The target was RusA, a prophage-encoded Holliday junction resolvase from Halanaerobium. Enzymes of this family cut four-way DNA junctions.

Target sequence: MEKFGFVVAGRPVPAQRMTQKSKWTKRARKSLQYQRDIAWLWKKASKGKKLKGDLKLSCEFYFNDKRHGDLSNLVKAVEDGLQYANAFDNDKQIKRYGKTGIFFDDEPRVVIRIEEI

The binder was a nanobody, numbered here sequentially along its chain rather than by an antibody scheme.

Starting nanobody: DVQLVESGGGLVQAGGSLRLSCAASGFTVSNYAMYWGRQAPGKGREWVSGIYAKGSITAYASSVKGRFTISRDNAKNTLYLQMNNLKPEDTALYYCVKDDDVDVLALNFDGLTLYWGQGTQVTVSS

Predicted starting complex, target first:
Amino acid sequence: MEKFGFVVAGRPVPAQRMTQKSKWTKRARKSLQYQRDIAWLWKKASKGKKLKGDLKLSCEFYFNDKRHGDLSNLVKAVEDGLQYANAFDNDKQIKRYGKTGIFFDDEPRVVIRIEEI
Amino acid sequence: DVQLVESGGGLVQAGGSLRLSCAASGFTVSNYAMYWGRQAPGKGREWVSGIYAKGSITAYASSVKGRFTISRDNAKNTLYLQMNNLKPEDTALYYCVKDDDVDVLALNFDGLTLYWGQGTQVTVSS
């Protein structure tokens, strides 16, 4: 049974819907960069491991103010980043969420844990 | 040369406290993720706590959360572990651990290139 965890420092950034009228603006670039940062950190923390079978994902999002995106879009950003890193083949492998939510303190970050179940 | 020297271990009764220190040389402690690990008799090395290279982001194993506090003193180039409400299951050889990477705070030791100190023994009697 494999399990891994890591912390991504900085204010969590939600996934953005990319449409035909894509806003290749600073907002869209921030969202994609955040996902690439997650992917890079996964590769370092796991030696680029690919997880098989059913998975449990935990995402604790910490903000230092009440201005934050929707939880579902924040989780989507983590899932997209991990998928870009080839942490798994398909997000359908995620069958459960562990401790996941929006929390508040002085250090914006996301605490990511993922494990085979 | 990277050198990590742990101190502050000893024999303590359950419910007691100890403060471990790790004097570091050959690198600047604040530039790296730093960790405490431990190895109980007959068991593998266990991730205990970590502190991020930038600022004060910290993380703890569930078995020690709320009881242990990791910190560092940049002026002394020293890492600390304050251990309160100690339990017999905390008995272990405690290690100061340096990550070779500056960008990640991992929540397990797998996948990391690590430098380990010699360790300091903590023994908690009932």

The site centred on a strand of the target running from K3 to A9. Nearby lay a strand bearing R109, V111 and R113, with E107 in the loop leading into it, and a helix bearing W40, L41, K44 and A45, followed by K47. All the structures and binding verdicts here came from computation, and none was checked by experiment.

In the starting model, the nanobody's CDR3 lay along the first strand, with the backbones of L105 and L107 hydrogen bonded to the backbones of target V7 and G5. Binder N108 sat against target F4, and binder D101 formed a salt bridge with target K44. CDR2 covered target A9, E107 and R109. Each mutant was compared with its parent, the best design up to that point.

## Mutant 1: CDR3 positions 107, 108 and 110

Together, L107→V, N108→Y and D110→E were predicted to strengthen binding. Valine kept the backbone hydrogen bond to target G5 and the packing against G5, F6 and R113, and it also reached V111. Its branched side chain is well suited to an extended strand. Tyrosine gave up the asparagine's hydrogen bond to G5 but spread across target K3, F4, G5 and R113, as a flat ring can over a sheet and the long stems of basic residues. Glutamate lay against target K3 and F4, where the shorter aspartate had only grazed F4 and A45.

Elsewhere, framework K65 gained a hydrogen bond to target Y62, while CDR2 lost some packing. Broader coverage of the strand was a plausible reason for the gain, though no single mutation could be credited. This mutant became the parent.

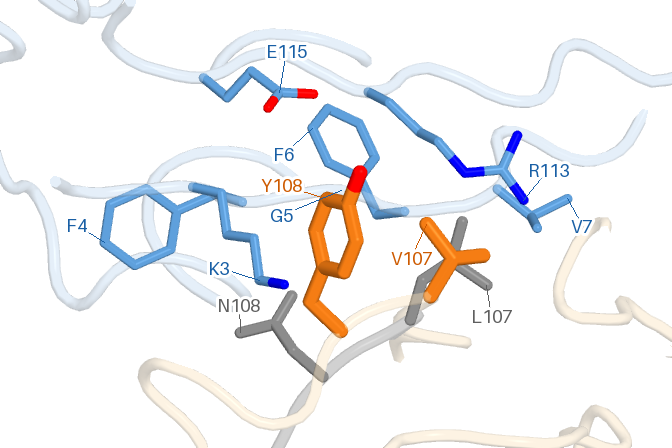
L107→V and N108→Y beside target K3 to V7 and R113, with old side chains in gray, new ones in orange and target residues in blue. These views use one predicted model apiece and draw its polar contacts as dashes; the text counts only contacts that most of the models share.

## Mutant 2: positions 58, 106 and 108

The combination of T58→H, A106→P and Y108→I was expected to reduce affinity sharply. No reliable complex emerged, so only the parent's contacts offered clues. Binder T58 and A106 had made little contact, but A106 sat between the residues whose backbones paired with the target strand. Proline restricts the backbone and lacks an amide hydrogen, so it may have disturbed that pairing. Isoleucine also removed the broad ring at 108. The parent was kept.

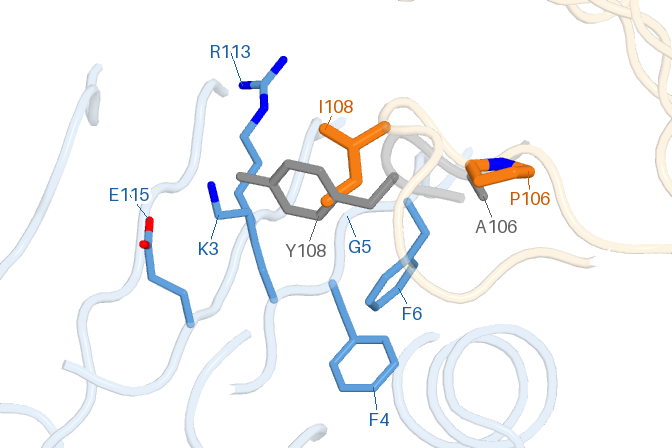
Y108→I and A106→P, with target K3 to F6, R113 and E115.

## Mutant 3: positions 59, 105 and 113

A59→V, L105→F and T113→L were predicted to be strongly deleterious. The contacts did little to explain so large a drop. Phenylalanine held the same backbone bond and packing with target V7 as leucine had, while binder residues 59 and 113 stayed at the fringe of the interface. The only clear loss was the hydrogen bond from binder K65 to target Y62. None of the mutations was retained.

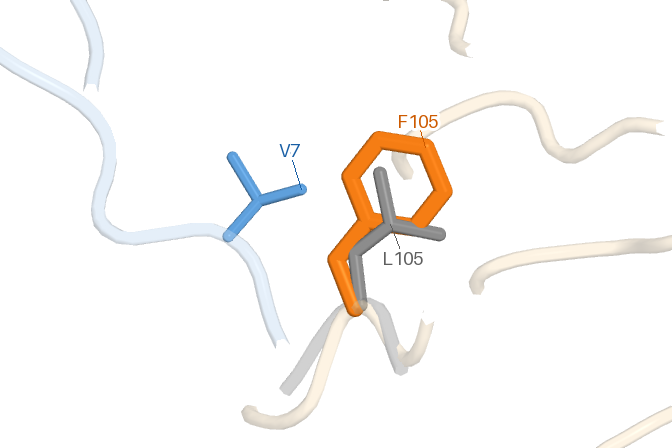
L105→F next to target V7.

## Mutant 4: positions 56, 107 and 108

Binding was predicted to weaken with S56→R, V107→E and Y108→Q. The new polar contacts looked attractive: binder R56 formed salt bridges with target D106 and E107, binder E107 formed one with target R113, and Q108 hydrogen bonded to the backbones of target G5 and A45.

However, position 107 lost its packing against target F6 and V111, position 108 lost K3 and R113, and binder V104 came away from target K44. Exposed polar bonds must compete with water, and they probably did not repay the lost packing. The parent stayed.

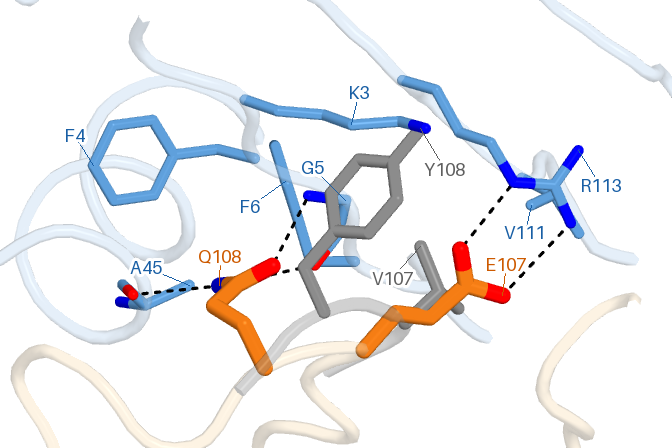
V107→E and Y108→Q among target K3 to F6, A45, V111 and R113.

## Mutant 5: positions 107, 108 and 113

A large loss of affinity was expected from V107→L, Y108→N and T113→K, and the model could not place the nanobody with confidence. The first two mutations restored the starting residues, giving up the valine and tyrosine that had covered the target strand. The starting design had docked with leucine and asparagine there, so reversion was probably not the whole story. The new lysine, at a position close to target K47, may have added charge repulsion. This mutant was dropped.

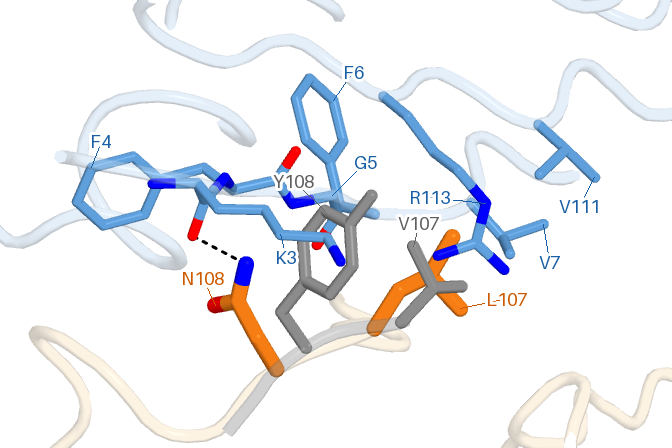
V107→L and Y108→N, with target K3 to V7, V111 and R113.

## Mutant 6: CDR1 position 33

A33→T was predicted to be beneficial. Neither alanine nor threonine made lasting contact with the target, so any effect was presumably indirect. In CDR3, D103 gained packing against target K44, while V104 lost its packing against L41. The larger side chain may have shifted how CDR3 sat on the helix, but the contacts did not establish a mechanism. T33 was carried into the new parent.

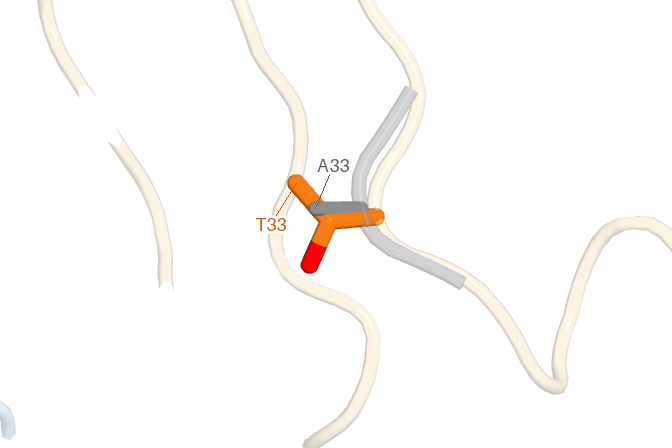
A33→T, with no target residue near enough to be drawn.

## Mutant 7: positions 59, 101 and 105

With A59→I, D101→W and L105→F, predicted binding weakened severely, and no dependable binding mode was found. In the parent, binder D101 had formed a salt bridge with target K44. Tryptophan removed that charge and put a bulky ring in its place, which was a plausible cause. Positions 59 and 105, both near target V7, grew larger at the same time, so the blame could not be assigned. The parent was unchanged.

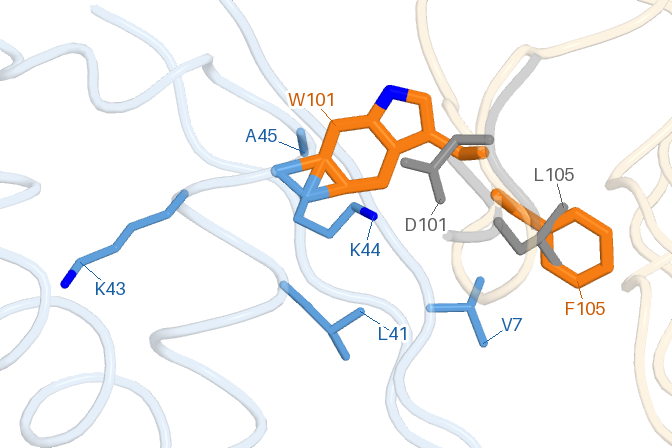
L105→F and D101→W, with target V7, L41, K43, K44 and A45.

## Mutant 8: CDR3 positions 101, 103 and 105

D101→E, D103→M and L105→F were expected to reduce affinity. Both of the parent's aspartates had formed salt bridges with target K44, and both bridges disappeared. Glutamate kept the charge but merely rested against the lysine, suggesting that side chain length mattered too. Methionine lost the aspartate's packing against target W40 and K44 and only brushed L41. Once again, F105 added no contact beyond those of leucine. The loss of charge pairing seemed the likeliest explanation, and the mutant was set aside.

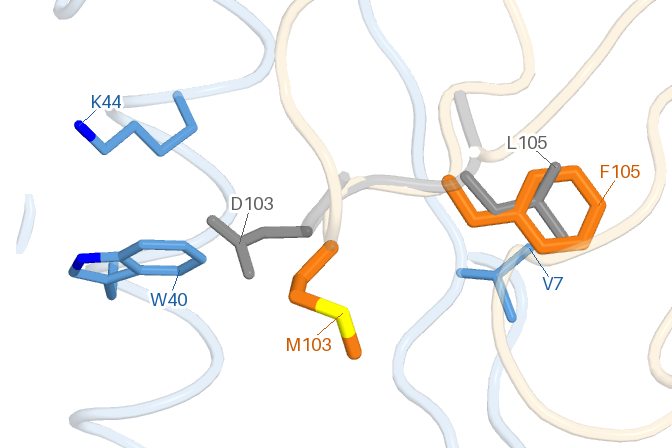
D103→M and L105→F, with target V7, W40 and K44.

## Mutant 9: CDR3 position 111

On its own, G111→T was predicted to be deleterious. Yet it added contacts. Glycine had only skimmed the target, whereas threonine packed against F4 and K47, hydrogen bonded to the backbone of A45, and bonded to K47 through its own backbone. The contacts therefore did not account for the result. Glycine can adopt backbone angles that are costly for threonine, and the loop may have needed that freedom. G111 remained.

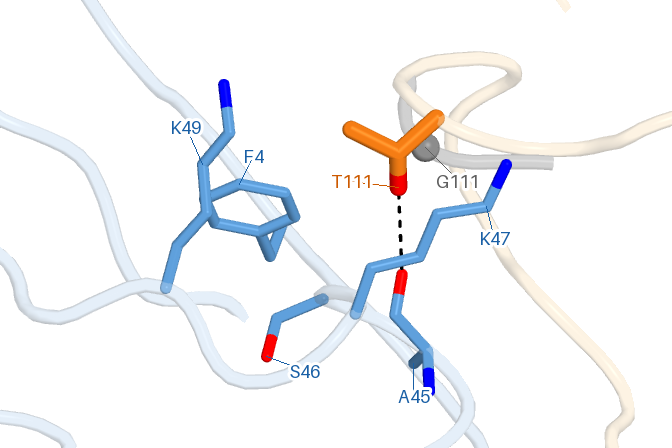
G111→T near target F4, A45, S46, K47 and K49.

## Mutant 10: CDR2 position 58

T58→V was predicted to be neutral. The swap replaced a hydroxyl with a methyl group in a side chain of similar shape, and both residues had only glancing contact with target R109. Neighbouring binder I57 picked up packing against R109 without an evident benefit. The parent kept its threonine.

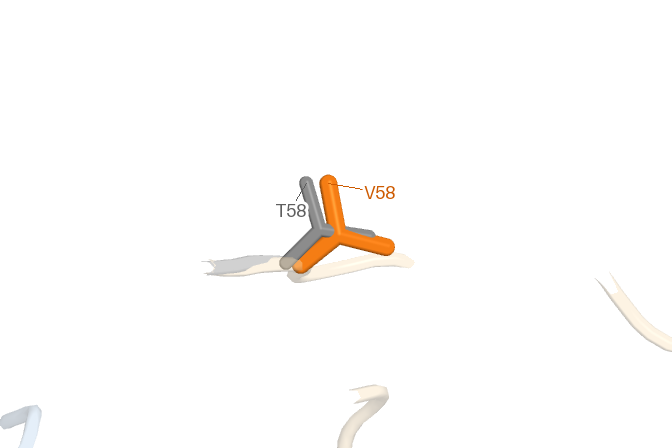
T58→V, with no target residue close enough to appear.

## Mutant 11: CDR3 position 104

The single mutation V104→L was expected to enhance affinity. Leucine lay against target K44 and A45, just as valine had, so no new partner explained the gain. Its extra carbon and longer reach may have given a snugger fit against the alanine and the nonpolar stem of the lysine. This mutant took over as the parent.

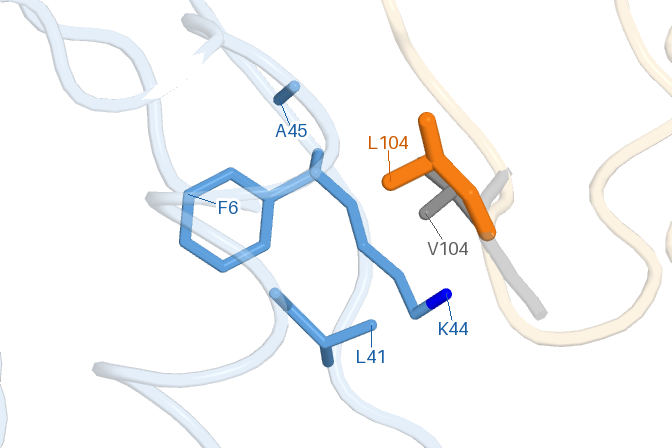
V104→L beside target F6, L41, K44 and A45.

## Mutant 12: CDR3 positions 103, 105 and 108

D103→S, L105→R and Y108→Q were predicted to weaken binding greatly, leaving no trustworthy model of the complex. Each removed something the parent had used. Serine could not replace the salt bridge to target K44, arginine put a charge where leucine had met the nonpolar target V7, and glutamine lacked the ring that had covered target K3 to G5 and R113. Their separate costs were unknown, and none was kept.

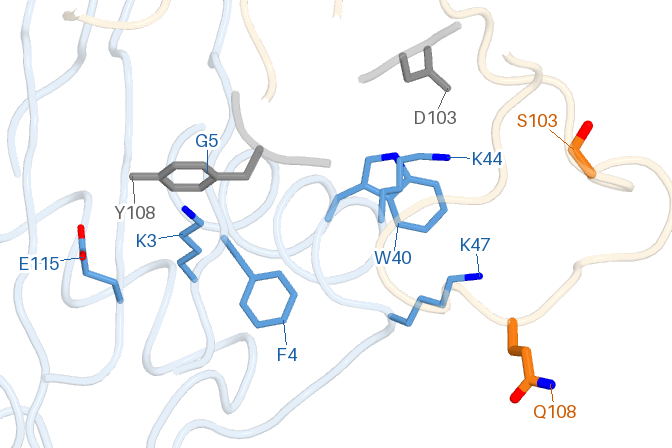
Y108→Q and D103→S, laid onto the parent's pose, with target K3 to G5, W40, K44 and K47.

## Mutant 13: CDR2 position 52

Affinity was expected to fall with Y52→L. Both side chains made only slight contact with target A9, and the real changes came elsewhere. Binder I57 lost its packing against A9, and D103 lost both its packing and its salt bridge with target K44, although L104 gained contact with target F6. The tyrosine may thus have supported the binding loops more than it bound the target itself. It stayed in the parent.

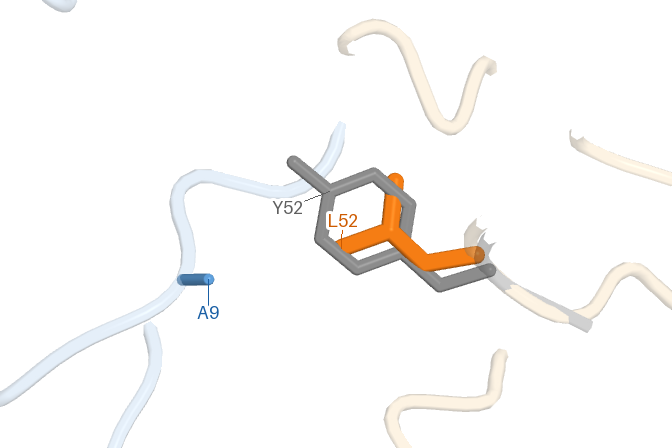
Y52→L near target A9.

## Mutant 14: CDR3 positions 105, 108 and 111

The set L105→K, Y108→R and G111→L was predicted to be highly deleterious. Its placement on the target was too uncertain to read new contacts from. Lysine replaced the nonpolar partner of target V7, arginine brought positive charge to a position that had lain against target K3 and R113, and leucine replaced the flexible glycine. Any of these could have contributed, and the parent stood.

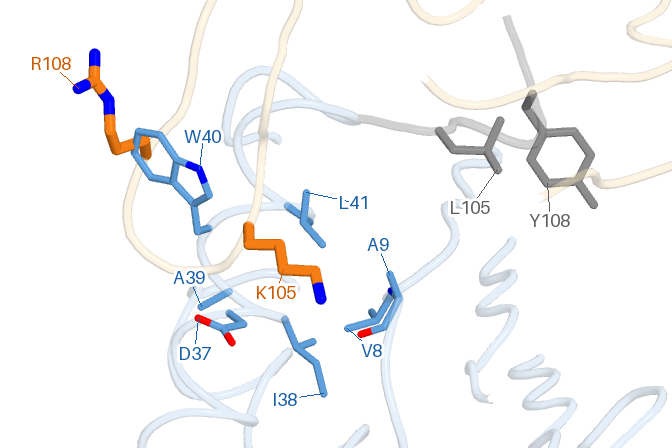
Y108→R and L105→K, laid onto the parent's pose, with target V8, A9 and D37 to L41.

## Mutant 15: positions 52, 108 and 113

Y52→L, Y108→W and T113→I together were predicted to weaken binding. Tryptophan still covered target K3, F4 and R113 but lost G5. Isoleucine, having no hydroxyl, lost the hydrogen bond that binder T113 made to target K47 in this parent. L52 made no lasting contact, and binder D103 again let go of target K44, as it had with Y52→L alone. Since that mutation was unfavorable by itself, the result said little about tryptophan at 108. The mutant was not carried forward.

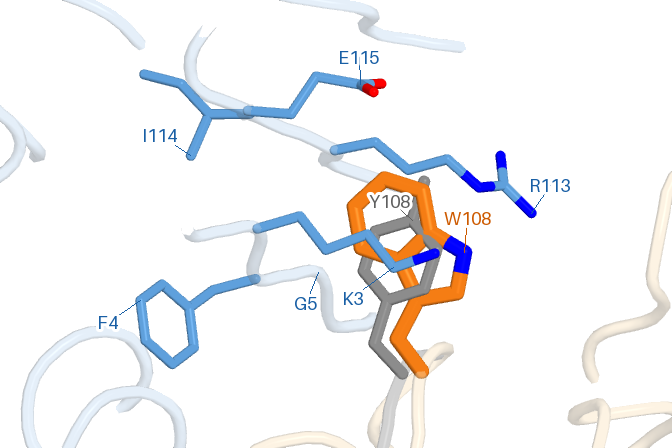
Y108→W over target K3, F4, G5 and R113.

## Mutant 16: CDR2 position 57

I57→M was expected to lower affinity. Methionine kept the packing against target A9, E107 and R109 and extended it to V7, while binder G111 gained a backbone hydrogen bond to target K47. Nothing in these contacts explained the decline. Perhaps the stiffer, branched isoleucine fitted better or cost less to hold in place. It was retained.

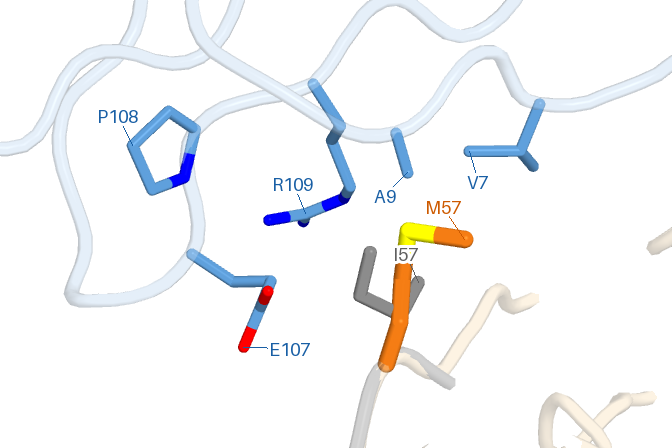
I57→M among target V7, A9, E107, P108 and R109.

## Mutant 17: CDR3 position 103

D103→S was predicted to be deleterious. The aspartate had both lain against target K44 and paired with its charge, whereas the small, neutral serine contacted only target W40. Because this mutation came alone, it was the most direct evidence that the salt bridge from position 103 mattered. The parent kept D103.

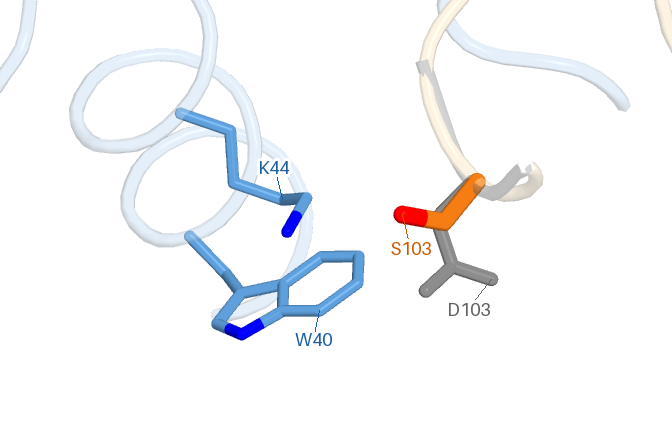
D103→S beside target W40 and K44.

## The resulting design

The best design overall was mutant 11, which carried A33→T, V104→L, L107→V, N108→Y and D110→E. Its interface was modelled with confidence, and it was predicted to bind far more strongly than the starting nanobody.

Final nanobody: DVQLVESGGGLVQAGGSLRLSCAASGFTVSNYTMYWGRQAPGKGREWVSGIYAKGSITAYASSVKGRFTISRDNAKNTLYLQMNNLKPEDTALYYCVKDDDVDLLAVYFEGLTLYWGQGTQVTVSS

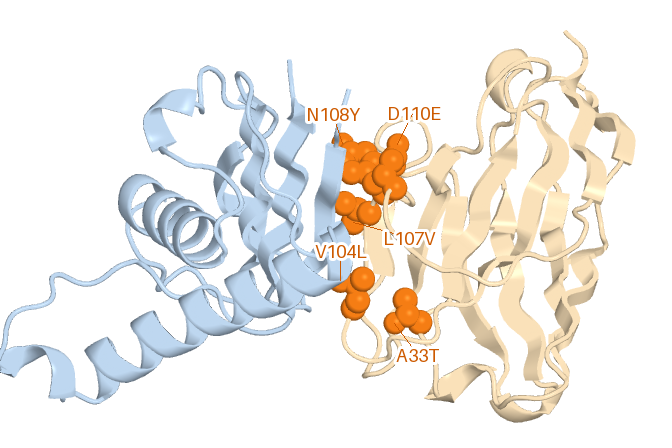
The whole final complex, with the target in pale blue, the binder in pale orange and the side chains that differ from the start as orange spheres.

## What this target wanted

The predictions favored a CDR3 that paired its backbone with target G5 and V7 and covered that strand with well-fitted side chains. On the binder, that meant leucine at 105, a compact branched residue at 107 and an aromatic ring at 108, with E110 against target K3, although these positions were only ever changed in combination. Against the helix, they favored aspartates at 101 and 103 to pair with target K44, and leucine at 104 over K44 and A45. Binder I57 covered target A9, E107 and R109, while T33, Y52 and G111 seemed to help indirectly.

The predictions disfavored removing the aspartates, enlarging G111, and combinations that put proline at 106, phenylalanine at 105, or charged residues at 105, 107 or 108. Extra contacts alone were a poor guide, since several mutants gained salt bridges, hydrogen bonds or packing and were still predicted to bind more weakly.